# A nanobody against an L7Ae-like ribosomal protein

Target, a 50S ribosomal protein L7Ae-like protein from Bacillota: MPERLHTDRKLIGTKQVLKALKAGQVAAVYVADDAAPMLREPLVEQCRDAGVEVIPVATMKELGKLCQIHVGAACAALLR

Starting nanobody: QVQLQESGGGLVQAGGSLRLSCAASGNISDDYEMGWYRQAPGKERELVAGIVVFDLLYYADSVKGRFTISRDNAKNTVYLQMNSLKPEDTAVYYCAVLKYGDYTGTAEYDYWGQGTQVTVSS

The two are predicted to dock like this:
């Protein structure tokens, strides 16, 4: 589950995730529950419309840790 | 650093229309996303509409087809056109901006207006 993000085949950040989502390149998206609704809600809607799995993570701090970066992350995508 | 001022609220009968404006003062960059939240008494604040990255428009299911968000970048102003208003739309409406800092999409700042009351009578 969280260890799926230990891969080179991921994107971190809203702009990159949305771009890849529109291109059909995304297998799943992780979204932090404490991310701002203005970021989270449109992303979740786009995932729903594309049939892409959304995996909630409790905090941006935890998602950053799962992505192996030194900052928090609001979202991350696994690439197909 | 950014100050937001909402206007356009008021009392309106059900079925009526109102147009909310949110003027931003201070330095707004292209990286800011802007939207409208509302909070009814005893309820949590909820996102109503937003203009987000790539000019993607978002609307809550409860307002789709009735509300339209738009932006005038020359005036640093966001509008919410509210048509076919219902009593359940009664709330304080807040303008908000969100700045995405890094490629991670982590917000650096949240700025909120003071709110404008919208009351829809039956």
């Amino acid at each position: 589950m969280p260890e799926r993000l230990h891969t080179d085949r991921k994107l971190i950040g809203t702009k990159q995730v949305l771009k890849a989502l529109k291109a059909g390149q995304v297998a799943a998206v992780y979204v932090a529950d404490d991310a701002a609704p203005m970021l989270r809600e449109p992303l979740v809607e786009q995932c729903r419309d594309a049939g892409v799995e959304v995996i909630p993570v409790a905090t941006m701090k935890e998602l950053g840790k799962l992505c192996q970066i030194h900052v928090g992350a609001a979202c991350a995508a696994l690439l197909r | 650093q950014v100050q937001l001022q909402e206007s356009g609220g008021g009392l309106v009968q059900a079925g009526g229309s109102l147009r909310l404006s949110c003027a931003a003062s201070g330095n707004i960059s292209d990286d800011y996303e802007m939207g409208w939240y509302r909070q009814a008494p005893g309820k949590e604040r909820e996102l109503v509409a937003g203009i987000v990255v790539f000019d993607l428009l978002y609307y809550a299911d409860s307002v789709k087809g009735r509300f339209t968000i738009s932006r005038d970048n020359a005036k640093n102003t966001v509008y919410l056109q509210m048509n076919s208003l219902k009593p359940e739309d009664t709330a304080v409406y807040y303008c908000a901006v969100l700045k995405y800092g890094d490629y991670t999409g982590t917000a650096e700042y949240d700025y909120w207006g003071q709110g404008t009351q919208v009351t829809v009578s039956s």

The site spans the target's helical stretches Thr14–Lys22 and Pro37–Gln46, the strand residue Ile12 and the Val71–Ala74 loop. Numbering is sequential along each chain, without an antibody scheme. All structures and binding effects here are model predictions, not experimental findings. Each variant is compared with its parent, the best design so far.

## CDR2 and CDR3 against the helices

Variant 1 combines Phe54Leu and Leu98Asp. The binder's Phe54 rests on target Lys15, Leu18 and Lys19, and its Leu98 on target Ala36 and Met38. Under these changes, predicted affinity drops sharply, and no reliable pose emerges. Placing a charge against a nonpolar patch is a plausible cause, though neither change is isolated.

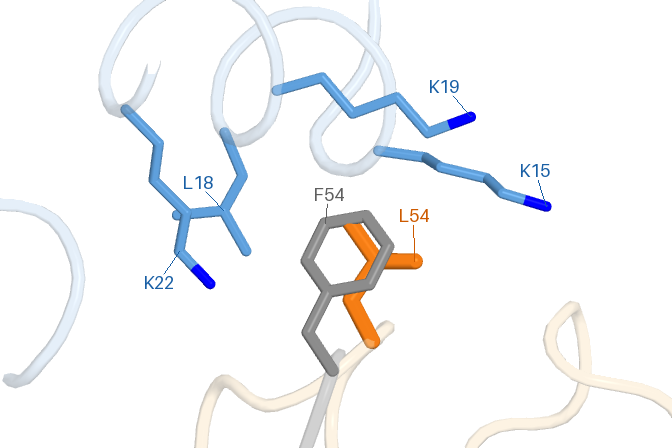
Phe54Leu beside target Lys15, Leu18, Lys19 and Lys22, with the old side chain gray, the new one orange and target residues blue. These views use one predicted model apiece and draw its polar contacts as dashes; the description keeps to bonds found in a majority of the models.

Variant 2 alters the binder by Leu98Asp and Thr104Tyr. Leu98 meets target Ala36 and Met38, while Thr104 only grazes the target around Ile12–Thr14 and Val71–Cys75. The modelled grip loosens greatly, and the pose is uncertain. Sharing Asp98 with variant 1 strengthens the suspicion against that charge, although tyrosine's bulk may contribute.

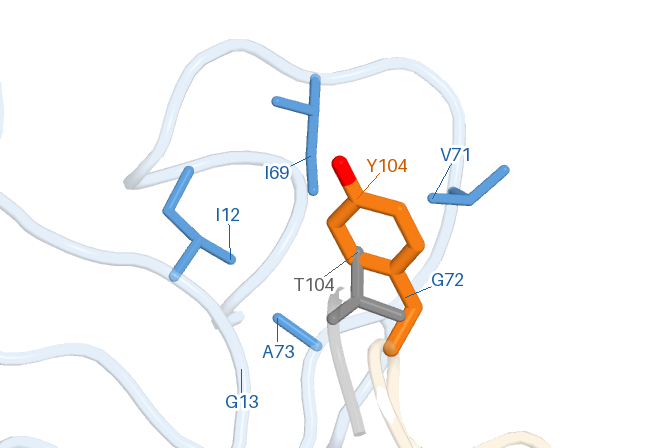
Thr104Tyr near target Ile12, Gly13, Ile69 and Val71–Ala73.

Variant 3 carries Val52Tyr, Tyr58Phe and Tyr103Leu. Val52 touches target Pro42, Tyr58 lies along target Glu41, Pro42 and Glu45, and Tyr103 makes a backbone hydrogen bond with target Gly13. This binder is predicted to underperform the parent. Without a trustworthy pose, crowding at 52 cannot be separated from losing the hydroxyl at 58 or the ring at 103.

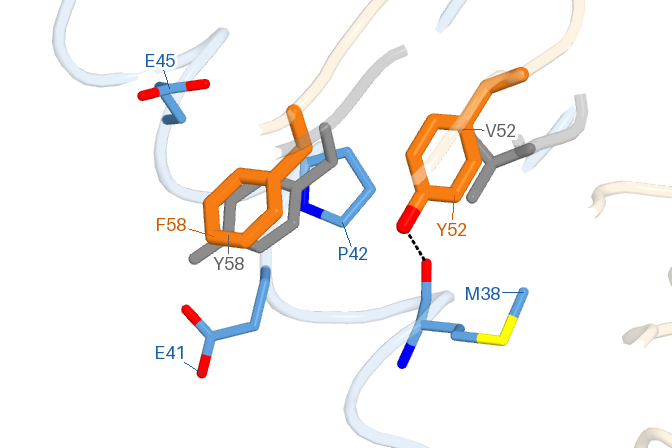
Tyr58Phe and Val52Tyr beside target Met38, Glu41, Pro42 and Glu45.

Variant 4 pairs Gly35Ile with Val53Thr. Gly35 skims target Met38, and Val53 sits against target Lys15 and Leu18. For predicted binding, the pair is harmful, and no dependable pose results. Isoleucine may not fit where there was no side chain, or threonine's hydroxyl may suit a nonpolar contact poorly.

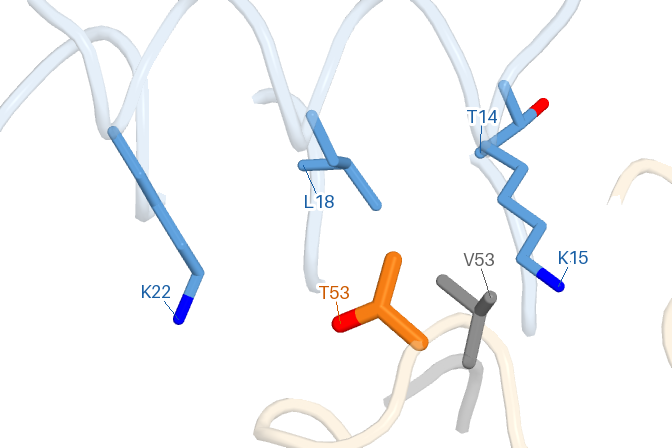
Val53Thr near target Thr14, Lys15, Leu18 and Lys22.

## CDR3 around Thr14 and the CDR2 flank

Variant 5 introduces Leu98Ile and Thr104Glu, replacing the leucine on target Ala36 and Met38 and the lightly engaged threonine. Modelled binding stays about level, and the parent is kept. Glu104 lies against target Gly13, Thr14 and Leu39, hydrogen-bonding to Thr14's backbone and side chain. Ile98 has no lasting contact, and the binder's Thr106 loses its bond to target Gly72, so gains and losses may cancel.

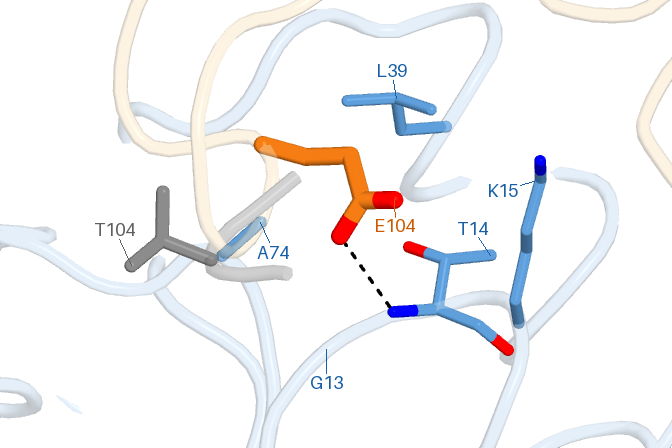
Thr104Glu near target Gly13, Thr14, Lys15, Leu39 and Ala74, with the old binder laid onto the new pose.

Variant 6 makes Tyr58Phe and Gly105Glu. Tyr58 covers target Glu41, Pro42 and Glu45, while Gly105 brushes target Gly13, Thr14, Leu39 and Ala74. Predicted affinity goes down, with no convincing pose. Both Phe58 variants fare worse, hinting that the hydroxyl suits these acidic neighbors, but the loop may equally need glycine's small size.

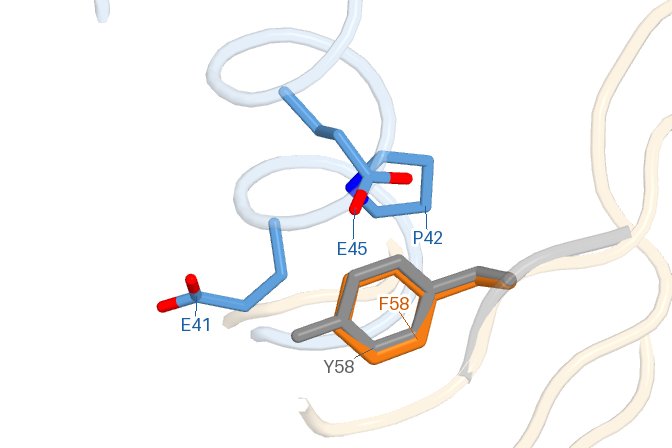
Tyr58Phe beside target Glu41, Pro42 and Glu45, with the variant laid onto the earlier pose.

Variant 7 alters the binder by Tyr58Ala and Thr104Lys, removing the ring over target Pro42 and lengthening a residue that only grazes the target. The computed grip is much weaker, and the pose is unresolved. Losing the ring's broad contact is a likely cost, and lysine may also be unwelcome near target Lys15.

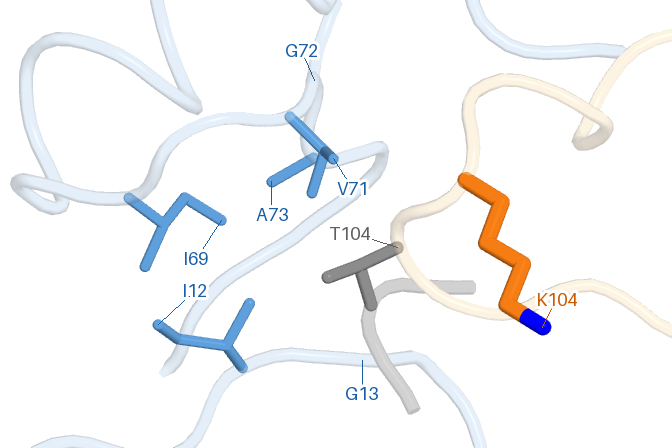
Thr104Lys near target Ile12, Gly13, Ile69 and Val71–Ala73, with the variant laid onto the earlier pose.

Variant 8 carries Phe54Leu, at the contact with target Lys15, Leu18 and Lys19, and Thr104Glu, at the light contact near target Thr14. It outperforms the parent in predicted binding and replaces it. Leu54 keeps the same partners, while Glu104 touches target Thr14 and Leu39 and hydrogen-bonds to Thr14's backbone. The binder's Tyr100 gains target Ala36, though its Tyr37 and Thr106 lose hydrogen bonds. Either change could drive the gain, but Leu54's acceptability here points further toward Asp98 as the problem in variant 1.

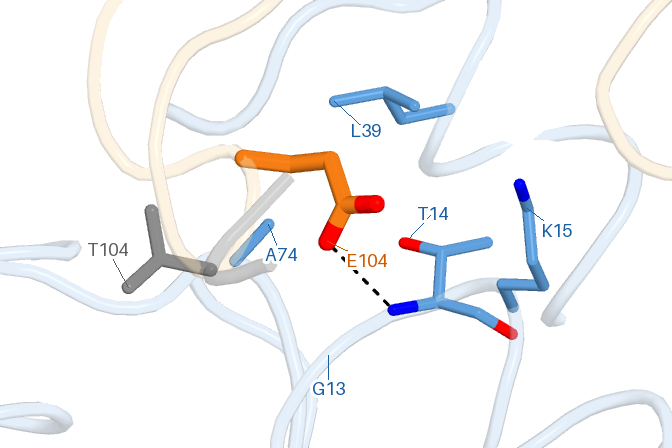
Thr104Glu near target Gly13, Thr14, Lys15, Leu39 and Ala74, with the old binder laid onto the new pose.

## The Lys15 and Leu39 patches

Variant 9 pairs Leu54Gly with Ala96Leu. Leu54 rests on target Lys15, Leu18 and Lys19, and Ala96 scarcely reaches target Met38. The pair is detrimental to modelled binding. Leu96 now presses on Met38, but Gly54 holds nothing and the pose shifts. The new contact apparently fails to repay the lost one, or itself displaces the binder.

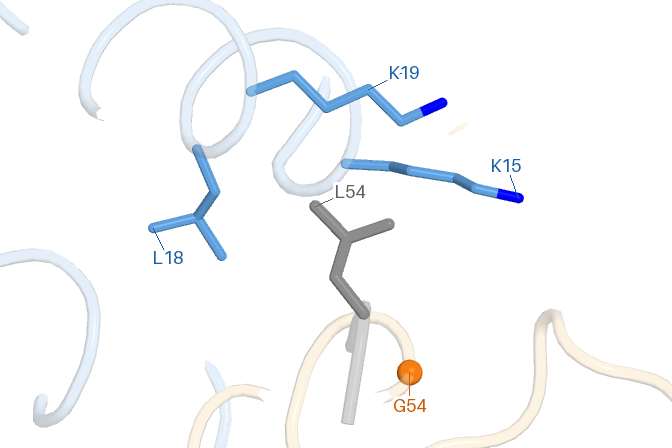
Leu54Gly beside target Lys15, Leu18 and Lys19.

Variant 10 introduces Tyr100Gln and Tyr103Phe. In this parent, Tyr100 touches target Ala36 and Leu39, while Tyr103 lies on target Ile12, Ile69, Val71 and Ala73 and bonds backbone to backbone with Ala74. The prediction is far looser binding. Gln100 only skims the target, and Phe103 keeps the packing without the bond. The binder's Tyr37, Leu47 and Val52 also lose contacts. A polar residue may be a poor partner for Leu39, though both changes remain suspect.

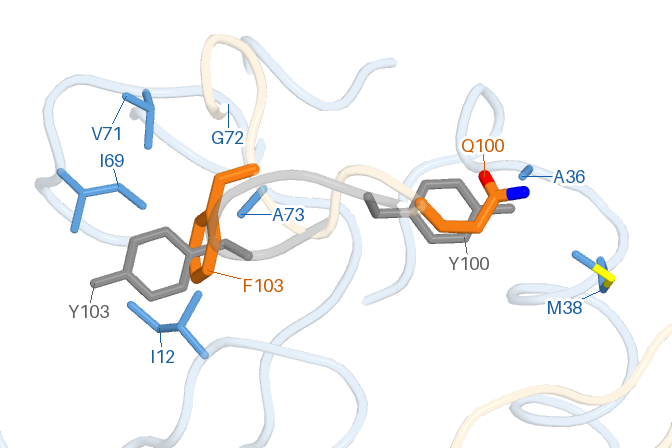
Tyr103Phe and Tyr100Gln near target Ile12, Ala36, Met38, Ile69 and Val71.

Variant 11 makes Val53Ala and Tyr100Val. Val53 touches target Thr14 and Lys15, and Tyr100 target Ala36 and Leu39. Predicted affinity goes up, and this becomes the parent. Ala53 retains Lys15 and Val100 retains Leu39. The binder's Leu54 reaches target Lys22, Leu98 meets Leu39, and Tyr37 regains its hydrogen bond to the backbone of target Met38. Smaller nonpolar side chains may let their neighbors settle better.

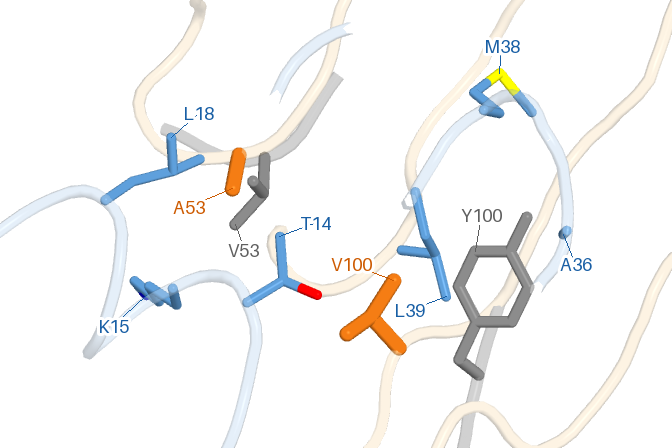
Val53Ala and Tyr100Val near target Thr14, Lys15, Leu18, Ala36, Met38 and Leu39.

## The Val71 loop and the neighboring helices

Variant 12 alters the binder by Gly101Asp and Glu104Thr. Gly101 has no stable contact, and Glu104 now only brushes target Val71, Gly72 and Ala73. The modelled grip loosens. Thr104 settles on Val71 and Asp101 finds no partner, while the binder's Leu54 loses target Leu18 and Lys22. Added charge or lost flexibility at 101 may be responsible.

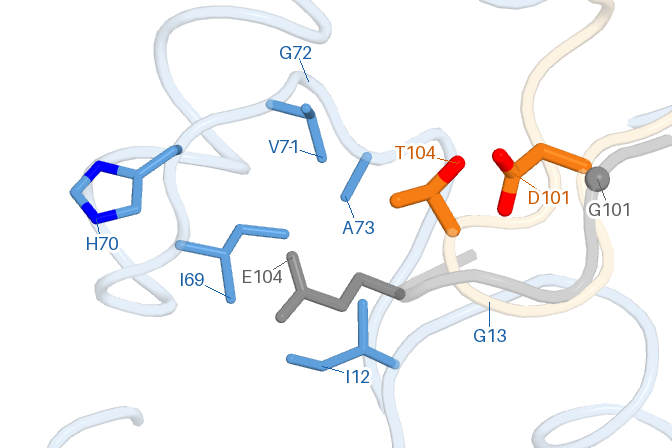
Glu104Thr and Gly101Asp near target Ile12, Gly13 and Ile69–Ala73.

Variant 13 carries Leu54Gln and Ala96Leu. Leu54 spans target Lys15, Leu18, Lys19 and Lys22, and Ala96 grazes target Met38. It underperforms the parent in predicted binding. Leu96 again meets Met38, and the binder's Asp55 gains a salt bridge with Lys22, but Gln54 disengages and Ala53 loses Lys15. Position 54 seems to need a hydrophobe for Leu18 and the lysines' carbon chains, although both losing replacements come with Leu96.

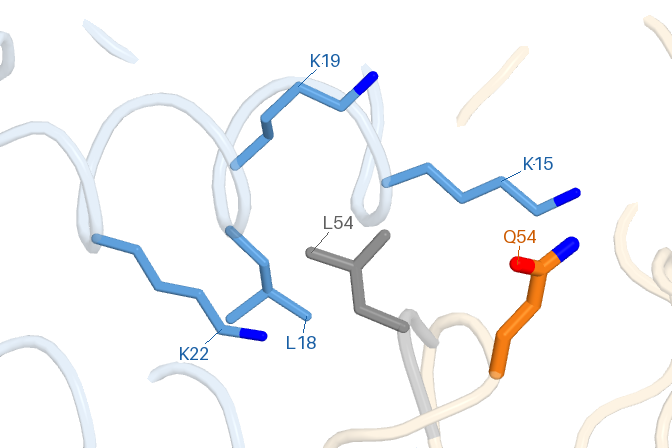
Leu54Gln beside target Lys15, Leu18, Lys19 and Lys22.

Variant 14 combines Leu56Phe, Leu98Arg and Glu104Leu. Leu56 touches target Gln46, Leu98 touches target Leu39, and Glu104 skims the Val71 loop. The set is very harmful to computed binding and yields no credible pose. Arg98 echoes Asp98, suggesting that this nonpolar patch rejects either charge, though the other changes may contribute.

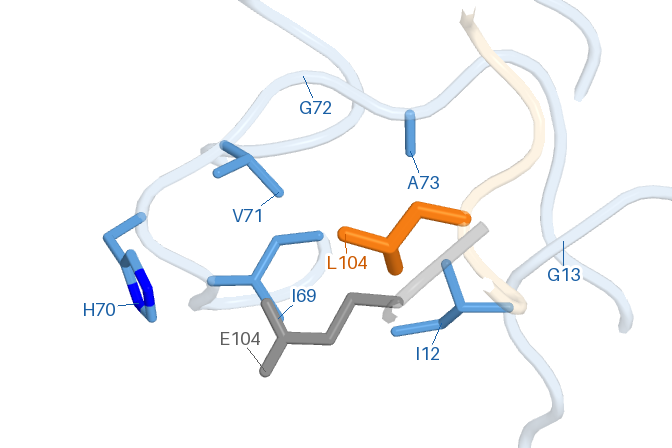
Glu104Leu near target Ile12, Gly13 and Ile69–Ala73, with the variant laid onto the earlier pose.

Variant 15 introduces Asp30Ser, Asp102Gly and Glu104Thr. Asp30 has no regular partner, Asp102 grazes target Lys15, and Glu104 brushes the Val71 loop. We see tighter predicted binding, and all three changes carry forward. Ser30 and Gly102 make no lasting contact, while Thr104 rests on target Val71 and bonds backbone to backbone with target Ala74. Since Thr104 also appears in variant 12, its benefit may depend on a flexible, less acidic loop.

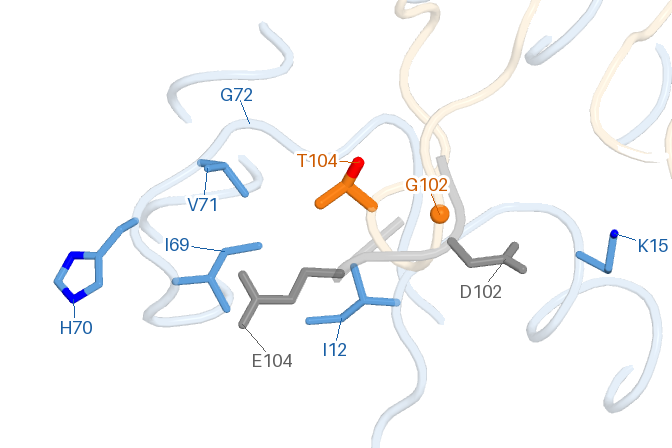
Glu104Thr and Asp102Gly near target Ile12, Lys15 and Ile69–Gly72.

Variant 16 makes Glu33Ala, Val52Leu and Ala107Val. Glu33 skims target Met38 and Leu39, Val52 sits on target Met38 and Pro42, and Ala107 grazes Leu39. Predicted affinity goes down, so the parent stays. Ala33 meets Met38, Leu52 keeps its partners, and Val107 remains peripheral. The binder's Tyr37 loses target Pro37, and Leu98 trades Leu39 for Met38. Extra bulk may disturb the fit, but the contacts single out no cause.

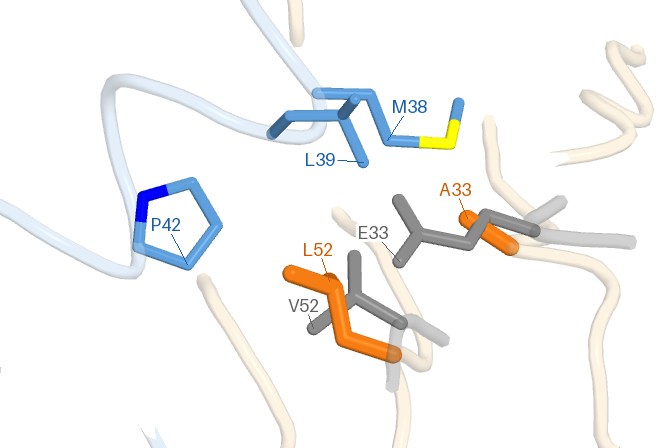
Val52Leu and Glu33Ala beside target Met38, Leu39 and Pro42.

## The whole interface

The best design is variant 15: QVQLQESGGGLVQAGGSLRLSCAASGNISSDYEMGWYRQAPGKERELVAGIVALDLLYYADSVKGRFTISRDNAKNTVYLQMNSLKPEDTAVYYCAVLKVGGYTGTAEYDYWGQGTQVTVSS

It differs from the start by Asp30Ser, Val53Ala, Phe54Leu, Tyr100Val and Asp102Gly. Its predicted binding is far better, and its modelled interface is confident.

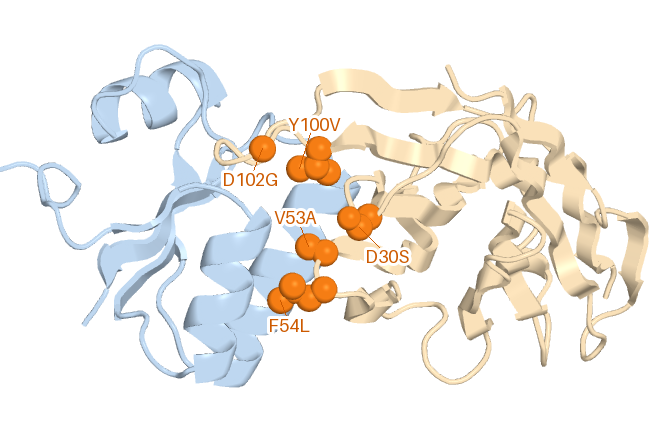
The final complex, with the target pale blue, the binder pale orange and side chains that differ from the start as orange spheres.

The predictions favor a largely nonpolar interface. The binder's Tyr37, Leu47, Val52 and Tyr58 cover the target's Pro37–Glu45 stretch, with Lys64 forming a salt bridge to target Glu45. A small residue at binder position 53 and leucine at 54 suit the target's Lys15–Lys22 face, and aliphatic residues at 98 and 100 suit target Leu39. The binder's Thr104 holds target Val71 and Ala74, while Thr106 lies on target Met60, Ala73 and Ala74.

The predictions disfavor charge at binder position 98, glycine or glutamine at 54, glutamine at 100, replacing Tyr58, and added bulk at 35, 52 or 96. Every variant combines changes, so these preferences remain inferences.